The target is BsaA, a glutathione peroxidase homolog from Staphylococcus epidermidis.

Target sequence: MSIYDIAVENYDGSTYLLKRYKGKVLIIVNTATNCTLNDQFNKLEMLYKKYHKYGLEILSFPCNDFNNQEPGLIKDIYRVYKYKFGITFPIHAKINVNGEHEHPLYTLLKCKQPGLFGSQIKWNFTKFVVDQQGNIVKRFLPCDNPNQMEKLIRQLLK

Starting design, a 63-residue minibinder: DENERLIRLVIRYFKGRQTPAQARRNDKGIRIARRLLRSGNPDLRALGKKQLAELYRRARRAQ

A model of the two together, with the target as the first chain:
């Protein structure tokens, strides 16, 4: 199964296939506004502003799976992303990343990049990098600073 | 403390029961888990606990 065959839901309920991003480099990240790692929103926005015109997309997926750090309705969550954190990259509907109700996107990501400690997503701000052909090329730990991804992004965007 | 005791148990369980590739991966995992567990950030400590739990499960299978 190609990542481009996967449907995702925007914050507003509209759906689309990831194939719209063919030819782009993707960062896919599960996020939470109440997590103490939320300084990473600023780092991700900086990467987005720097590289979006060169073909980078950042796809954020609000996720409440870890310590209830993303509670509430998506419309309220979206306002926090936009107005508290200034996020300009795409914001999607809340999803699960592990377990019976995990989103098919995360089933594929975990299969292709199972990580150091088993495939399960362990915390908020786990990142996956996808190349221009839809290959899932690297998984970054939640504790990895987004700037550690910048070298890989630059290499892929050459 | 309890986290360090569990780390030492994980190390003992892996001893002599790993391929060289498994050893490199597990050693890195142990170093990362230990660093996270010592963090002042509560979400990094929670991540470290999850990573240590996975290492323990893996170590038990190797035993």
């Amino acid at each position: 199964m190609s990542i481009y065959d996967i449907a995702v839901e925007n914050y507003d309920g509209s759906t689309y296939l990831l194939k719209r991003y063919k030819g782009k480099v993707l960062i896919i990240v599960n996020t939470a506004t109440n997590c103490t790692l939320n300084d990473q929103f600023n780092k991700l926005e900086m990467l987005y502003k720097k590289y979006h015109k060169y073909g980078l997309e950042i796809l954020s997926f609000p996720c409440n799976d870890f310590n209830n750090q993303e509670p509430g309705l998506i419309k309220d969550i979206y306002r926090v992303y936009k107005y508290k954190f200034g996020i300009t990259f795409p914001i999607h509907a809340k999803i699960n990343v592990n377990g019976e109700h995990e989103h098919p996107l995360y089933t594929l990501l975990k299969c292709k990049q199972p990580g150091l400690f088993g495939s399960q997503i362990k915390w908020n701000f786990t990142k996956f990098v996808v190349d221009q052909q839809g290959n899932i090329v690297k998984r970054f730990l939640p504790c990895d600073n987004p700037n550690q991804m910048e070298k890989l992004i630059r290499q892929l965007l050459k | 403390d309890e986290n360090e005791r569990l780390i030492r148990l994980v190390i003992r369980y892996f001893k002599g029961r790993q391929t060289p590739a498994q050893a490199r991966r597990n050693d890195k995992g142990i170093r990362i888990a230990r660093r996270l567990l010592r963090s002042g950030n509560p979400d990094l400590r929670a991540l470290g606990k999850k990573q240590l739990a996975e290492l323990y499960r893996r170590a038990r299978r190797a035993q």

The site is made of target loops, which present Cys35, Thr36, Leu37 and Gln69, the hydrophobic pair Leu116 and Phe117, Lys122 and Trp123, and the stretch from Leu141 to Cys143. The binder meets them with its second and third helices and the connecting loop. All structures here, and all judgments of whether an edit helps, harms or preserves binding, are computed rather than measured. Each round edits the working design, the best binder so far, and is compared with it.

## Round 1

The binder takes isoleucine in place of Arg25, tryptophan in place of Gly29, threonine in place of Pro42 and phenylalanine in place of Gln51. Arg25 touches target Leu116 and Gln51 target Phe117; the other two make only glancing contact.

The thing to know about this set is that it greatly weakens the predicted interaction. No reliable complex emerges to show which edit is responsible, and the starting design stays.

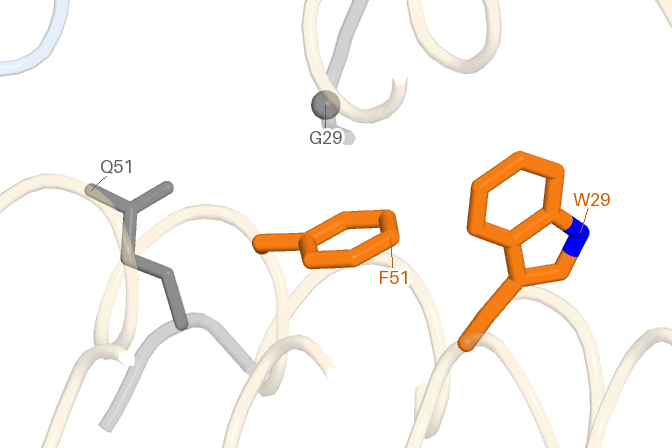
Phenylalanine at 51 and tryptophan at 29, with the old binder overlaid on the new pose, old side chains gray and new ones orange; target residues, otherwise blue, are too distant to draw. In every panel, a dashed line is a polar contact in that particular model; only those that persist from model to model count as bonds in the text.

## Round 2

This round puts glutamate in place of Gly29, aspartate in place of Asn41, tryptophan in place of Asp43 and valine in place of Gln51. Asn41 hydrogen-bonds to target Thr36, and Asp43 to target Thr36, Gln69 and Trp123.

The bottom line is far poorer predicted binding, with no dependable placement of the binder. Disruption of those hydrogen bonds is a plausible cause.

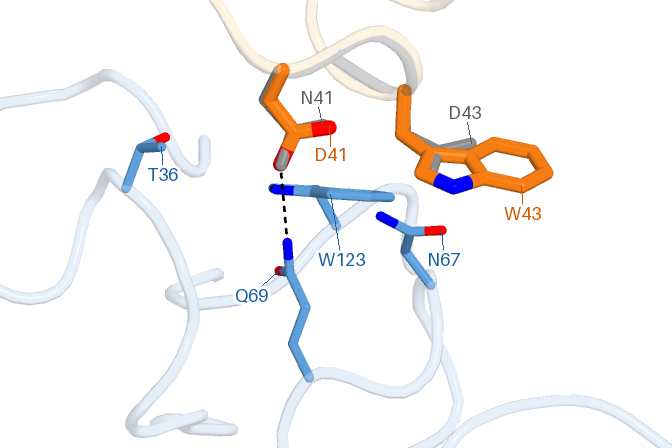
Tryptophan at 43 and aspartate at 41, old binder overlaid, with target Thr36, Gln69 and Trp123.

## Round 3

The single edit is serine in place of Gly29, a second-helix residue that just grazes target Leu116 and Phe117.

The outcome is a predicted gain in binding, and the edit is kept. Ser29 rests against target Phe117 and binder Glu54 reaches target Gly118, although binder Arg25 leaves target Leu116. The small side chain may fill a gap beside the aromatic ring.

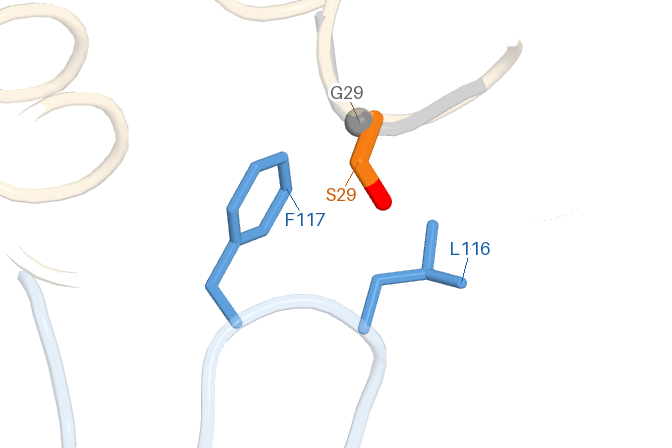
Serine at 29, with target Leu116 and Phe117.

## Round 4

The edits are valine in place of Ser29, asparagine in place of Asp43, isoleucine in place of Leu47 and serine in place of Glu54. Ser29 and Glu54 touch target Phe117, while Asp43 and Leu47 both meet target Trp123.

Together they sharply weaken the modelled interaction and leave the binder's position uncertain. Even the similarly shaped asparagine may be a poor substitute for charged Asp43, though its effect is not isolated.

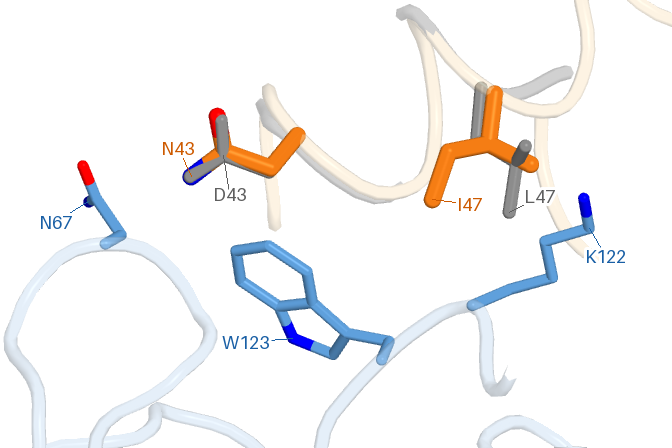
Asparagine at 43 and isoleucine at 47, old binder overlaid, with target Asn67, Lys122 and Trp123.

## Round 5

The third helix takes methionine in place of Gln51, which lies against target Phe117.

The bottom line on methionine is improved predicted binding, so it joins Ser29 in the working design. Met51 retains the Phe117 contact and adds target Leu141. A flexible, nonpolar chain probably suits these hydrophobic neighbours better than an amide does.

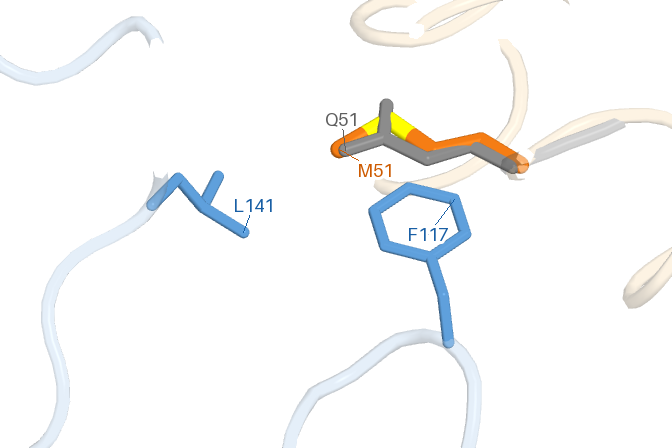
Methionine at 51, with target Phe117 and Leu141.

## Round 6

The same helix takes glycine in place of Ala46, isoleucine in place of Leu47, proline in place of Lys50 and phenylalanine in place of Met51. The first three old residues all touch target Trp123.

The outcome is a large predicted loss of binding. Positions 46 and 50 largely disengage, and hydrogen bonds from binder Asn41 and Asp43 to target Thr36 are lost. Glycine and proline tend to destabilize helices, which may outweigh the contacts gained elsewhere.

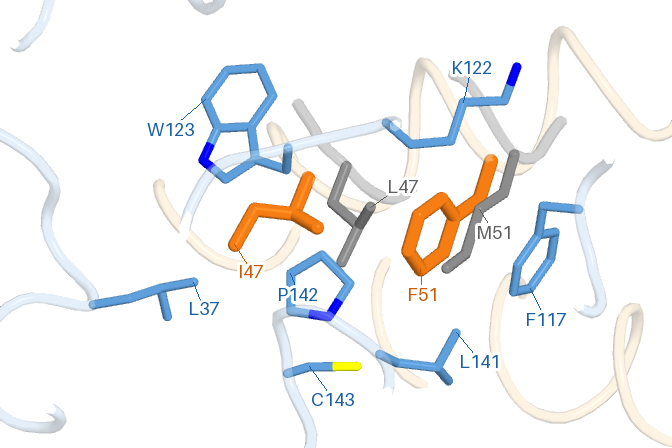
Isoleucine at 47 and phenylalanine at 51, with target Leu37, Phe117, Lys122, Trp123 and Pro142.

## Round 7

The edit is valine in place of Ala33, a second-helix residue with no consistent target contact.

The thing to know about valine here is that it weakens the predicted interaction. It reaches target Phe117, but binder Ile32 loses that ring and binder Leu47 loses target Trp123. The new contact seems to displace more useful ones.

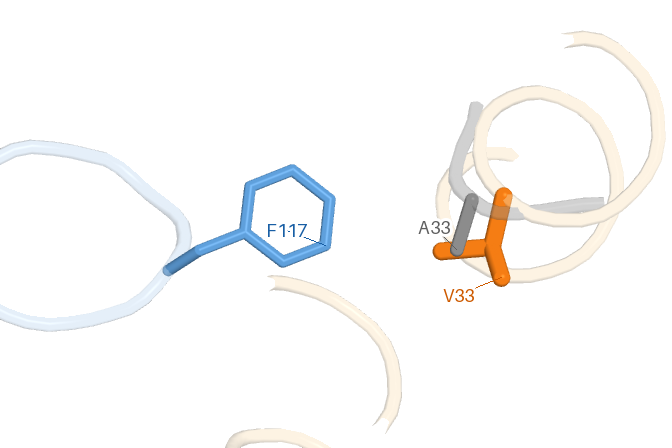
Valine at 33, with target Phe117.

## Round 8

The binder takes tyrosine in place of Ile32, asparagine in place of Pro42, leucine in place of Asp43 and tyrosine in place of Ala46. Ile32 touches target Phe117 and Leu141; Asp43 and Ala46 meet target Trp123.

The bottom line is much poorer computed binding, without a trustworthy bound arrangement. Leucine cannot make aspartate's side-chain hydrogen bonds, which may contribute.

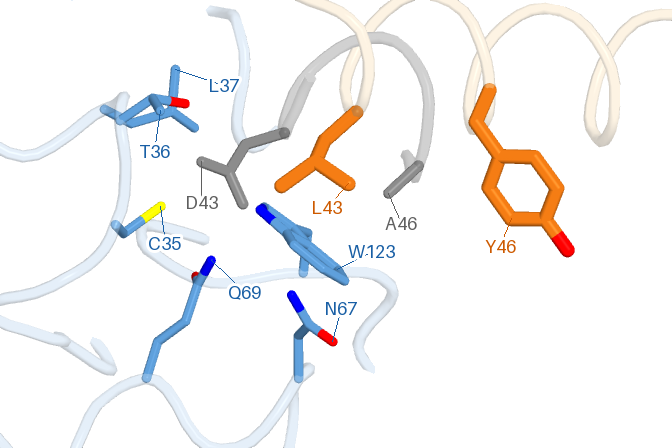
Leucine at 43 and tyrosine at 46, with target Thr36, Gln69 and Trp123.

## Round 9

This round puts leucine in place of Ser29, methionine in place of Ile32, asparagine in place of Pro42 and alanine in place of Glu54. Pro42 skims target Thr36, and the others contact target Phe117.

The outcome is no real change in predicted binding, and the edits are not kept. Leu29 adds target Leu116, while Met32 gives up target Leu141 and Ala54 target Gly118. All three still touch Phe117, so gains and losses may cancel.

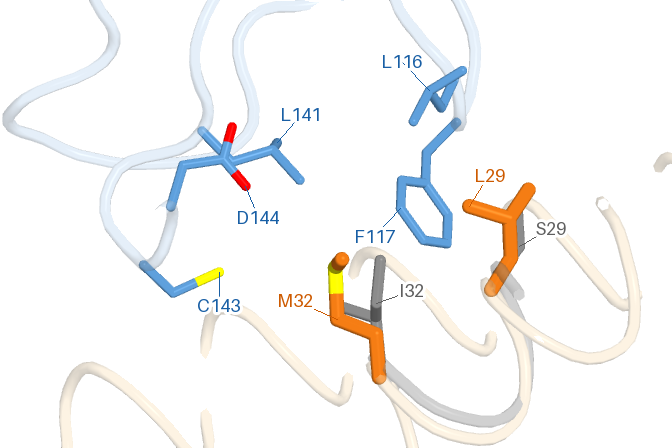
Methionine at 32 and leucine at 29, with target Leu116, Phe117 and Leu141.

## Round 10

The edit is phenylalanine in place of Lys50, which lies along target Lys122 and Trp123.

This alone greatly weakens the predicted interaction. Phe50 keeps only Lys122, while binder Leu47 loses target Trp123 and binder Leu55 loses target Phe117. The rigid ring probably fits badly enough to disturb packing along the helix.

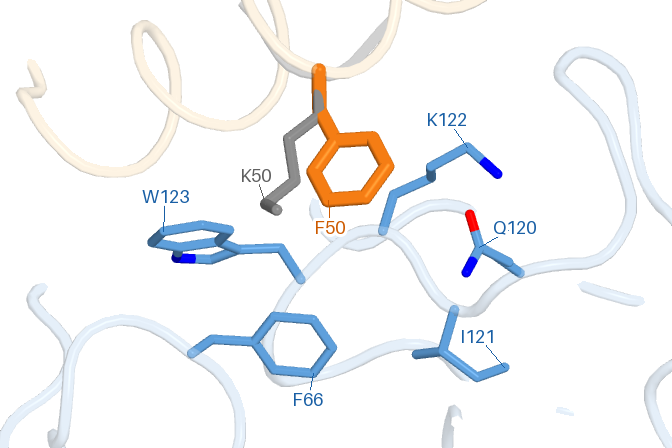
Phenylalanine at 50, with target Phe66, Lys122 and Trp123.

## Round 11

The edits are phenylalanine in place of Ile32, tryptophan in place of Asn41, glutamine in place of Asp43 and arginine in place of Lys50. Asn41 and Asp43 bond to target Thr36, while Ile32 touches target Phe117 and Lys50 target Trp123.

The bottom line is far poorer predicted binding, and no convincing complex forms. Larger side chains may spoil the hydrogen-bond geometry around Thr36.

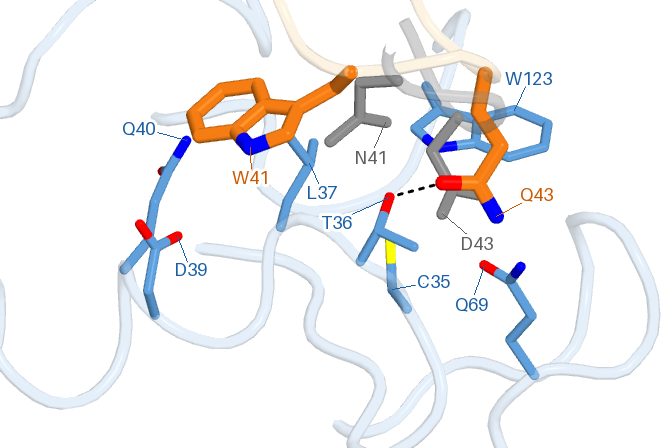
Glutamine at 43 and tryptophan at 41, with target Thr36, Gln69 and Trp123.

## Round 12

The binder takes isoleucine in place of Ser29, which sits against target Phe117.

The outcome is a loss of modelled binding. Ile29 touches both target Leu116 and Phe117, but binder Ile32 and Leu55 lose Phe117, and binder Met51 loses target Leu141. Branching close to the backbone may crowd out these neighbours.

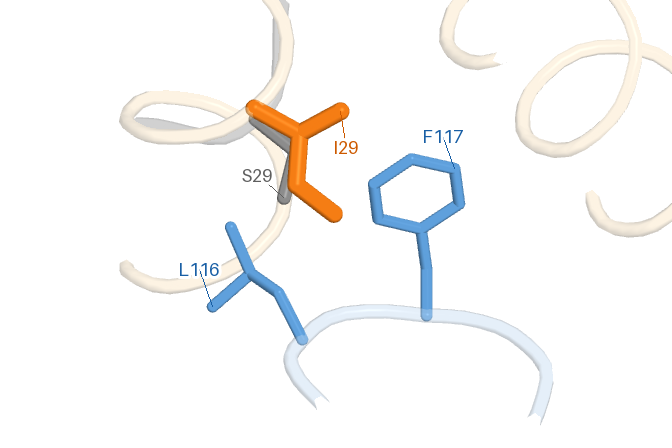
Isoleucine at 29, with target Leu116 and Phe117.

## Round 13

The third helix takes phenylalanine in place of Leu55, another partner of target Phe117.

The thing to know about this edit is that it weakens the predicted interaction. The new ring only brushes Phe117, binder Ile32 and Glu54 lose it, and binder Arg58 loses its hydrogen bond to the backbone of target Leu116. Leucine appears to fit this space better.

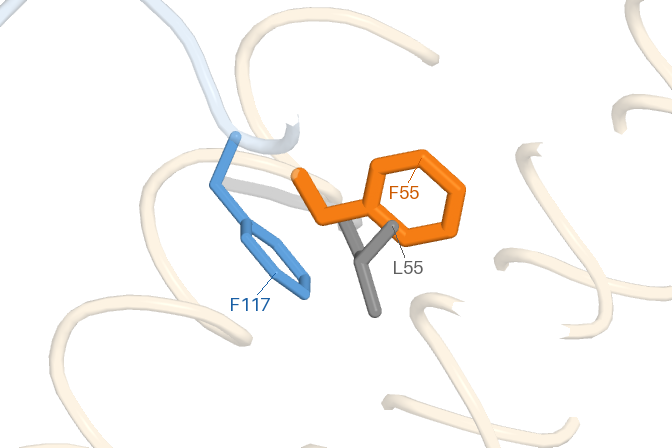
Phenylalanine at 55, with target Phe117.

## Round 14

This round puts lysine in place of Pro42, tyrosine in place of Asp43, tryptophan in place of Leu47 and asparagine in place of Glu54. Asp43 bonds to target Trp123, and Leu47 nestles among target Lys122, Trp123, Pro142 and Cys143.

The bottom line is much poorer predicted binding. The binder cannot be placed reliably, perhaps because large aromatics replace two closely fitted residues.

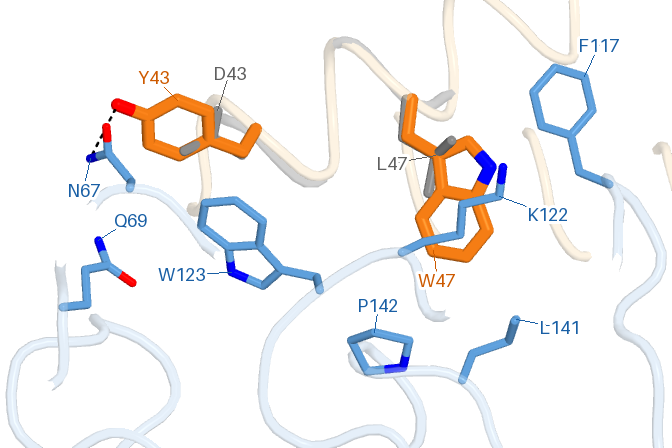
Tyrosine at 43 and tryptophan at 47, old binder overlaid, with target Gln69, Lys122, Trp123 and Pro142.

## Round 15

The edits are glycine in place of Ser29, alanine in place of Leu36, asparagine in place of Ala46 and valine in place of Lys50. Ser29 touches target Phe117, Leu36 target Cys143, and the other two target Trp123.

The outcome is a predicted gain in binding, and all four enter the working design. Asn46 and Val50 preserve their predecessors' contacts, while positions 29 and 36 largely withdraw. Binder Asn41 gains a hydrogen bond to the backbone of target Thr36, and binder Pro42 settles against that threonine. Closer seating there may explain the gain, but no single edit can be credited.

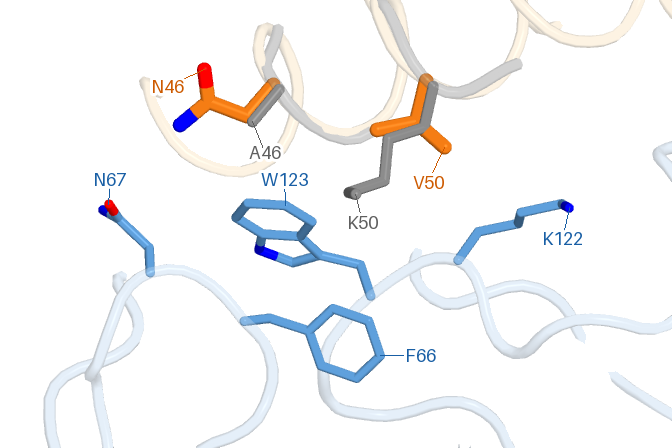
Valine at 50 and asparagine at 46, with target Phe66, Asn67, Lys122 and Trp123.

## Round 16

The edit is tyrosine in place of Asp43, the hydrogen-bond partner of target Thr36, Gln69 and Trp123.

This one edit severely weakens the computed interaction, leaving no credible bound structure. The compact carboxylate probably anchors a network that a bulky phenol cannot reproduce.

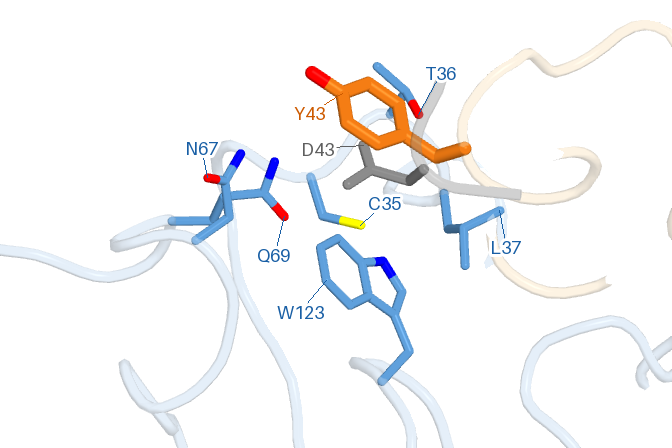
Tyrosine at 43, with target Cys35, Thr36, Gln69 and Trp123.

## Round 17

The binder takes tryptophan in place of Gly29, isoleucine in place of Asn46, glycine in place of Val50 and valine in place of Arg58. Asn46 and Val50 touch target Trp123; Gly29 grazes target Leu116, whose backbone bonds to Arg58.

The bottom line is far poorer predicted binding. Trp29 reaches target Leu116, Phe117 and Leu141, but the backbone bond disappears, and binder positions 47 and 50 lose Trp123. The added surface apparently cannot repay those losses.

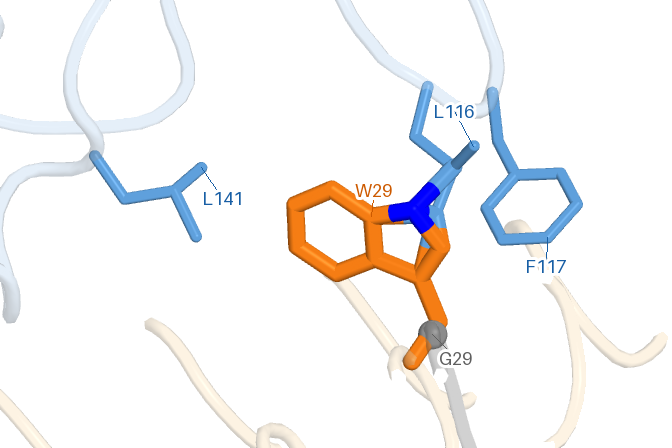
Tryptophan at 29, with target Leu116, Phe117 and Leu141.

## Round 18

The edit is alanine in place of Gly29, which lightly meets target Leu116 and Phe117.

The outcome is no real change in predicted binding, so glycine stays. Ala29 contacts both residues and binder Glu54 forms a salt bridge with target Lys122, but binder Pro42 leaves target Thr36. These shifts may offset each other.

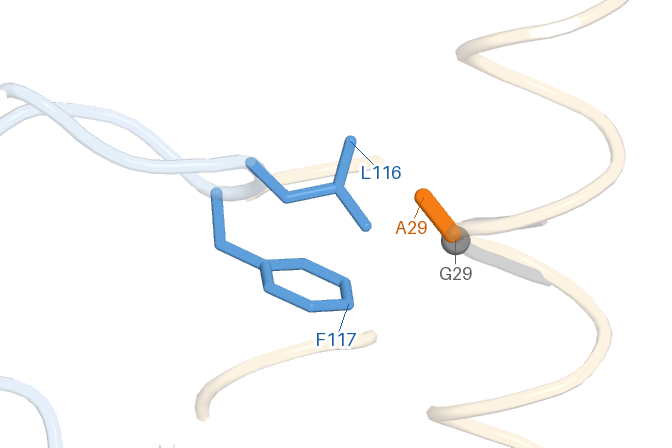
Alanine at 29, with target Leu116 and Phe117.

## Round 19

This round puts serine in place of Thr19, aspartate in place of Asn41, alanine in place of Val50 and phenylalanine in place of Met51. Thr19 has no lasting target contact; the others meet target Thr36, Trp123 and Phe117, respectively.

The thing to know about this set is that it weakens the predicted interaction. Phe51 adds target Lys122 and Cys143, but Asp41 lacks the bond to Thr36's backbone, Ala50 misses Trp123, and binder Asp43 loses its bond to Trp123. Those losses likely outweigh the broader packing.

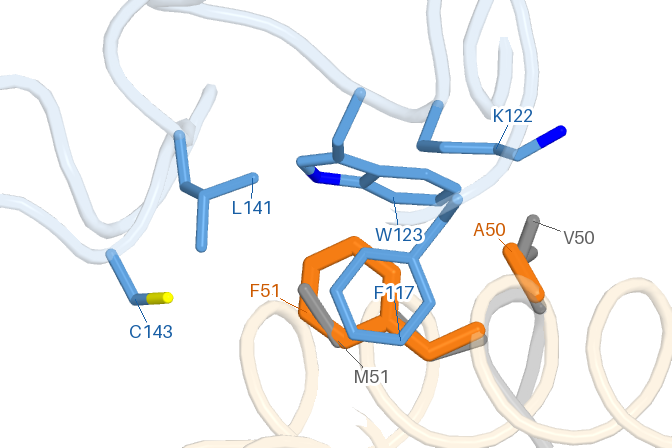
Phenylalanine at 51 and alanine at 50, with target Phe117, Lys122, Trp123, Leu141 and Cys143.

## What the target wants

The best design is the working design from round 15, predicted to bind far better than the start. It carries Ala36, Asn46, Val50 and Met51, with position 29 back at glycine.

Final sequence: DENERLIRLVIRYFKGRQTPAQARRNDKGIRIARRALRSGNPDLRNLGKVMLAELYRRARRAQ

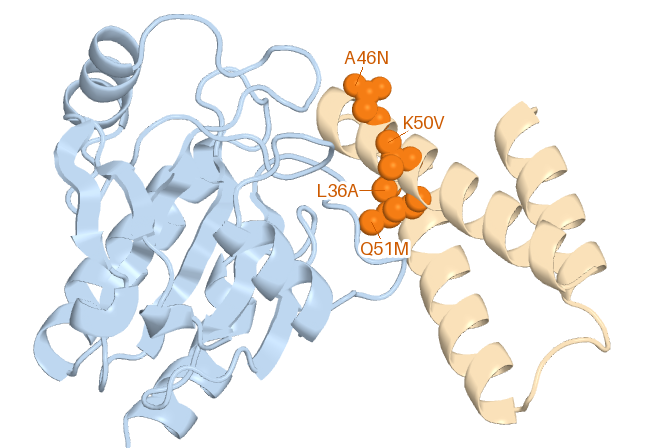
The final complex, target pale blue and binder pale orange, with side chains that differ from the start as orange spheres.

The predictions favor a polar anchor: binder Asp43 bonded to target Thr36, Gln69 and Trp123, supported by binder Asn41. Every design that replaces Asp43 fares far worse, although only tyrosine is tested alone. Around target Trp123, they favor moderately sized side chains that stay in contact, here binder Asn46, Leu47 and Val50, with binder Leu44 covering target Leu37 and Cys143.

Around target Phe117 and Leu141, the predictions favor nonaromatic, hydrophobic packing from binder Ile32, Met51 and Leu55, with binder Arg58 holding the backbone of target Leu116. Glycine, serine or alanine is the safest choice at binder position 29. The predictions disfavor phenylalanine at 50 or 55, isoleucine at 29, valine at 33 and, less certainly, glycine or proline in the middle of the third helix. An added contact is expected to help most when it spares the anchor and the packing around the target's two aromatic residues.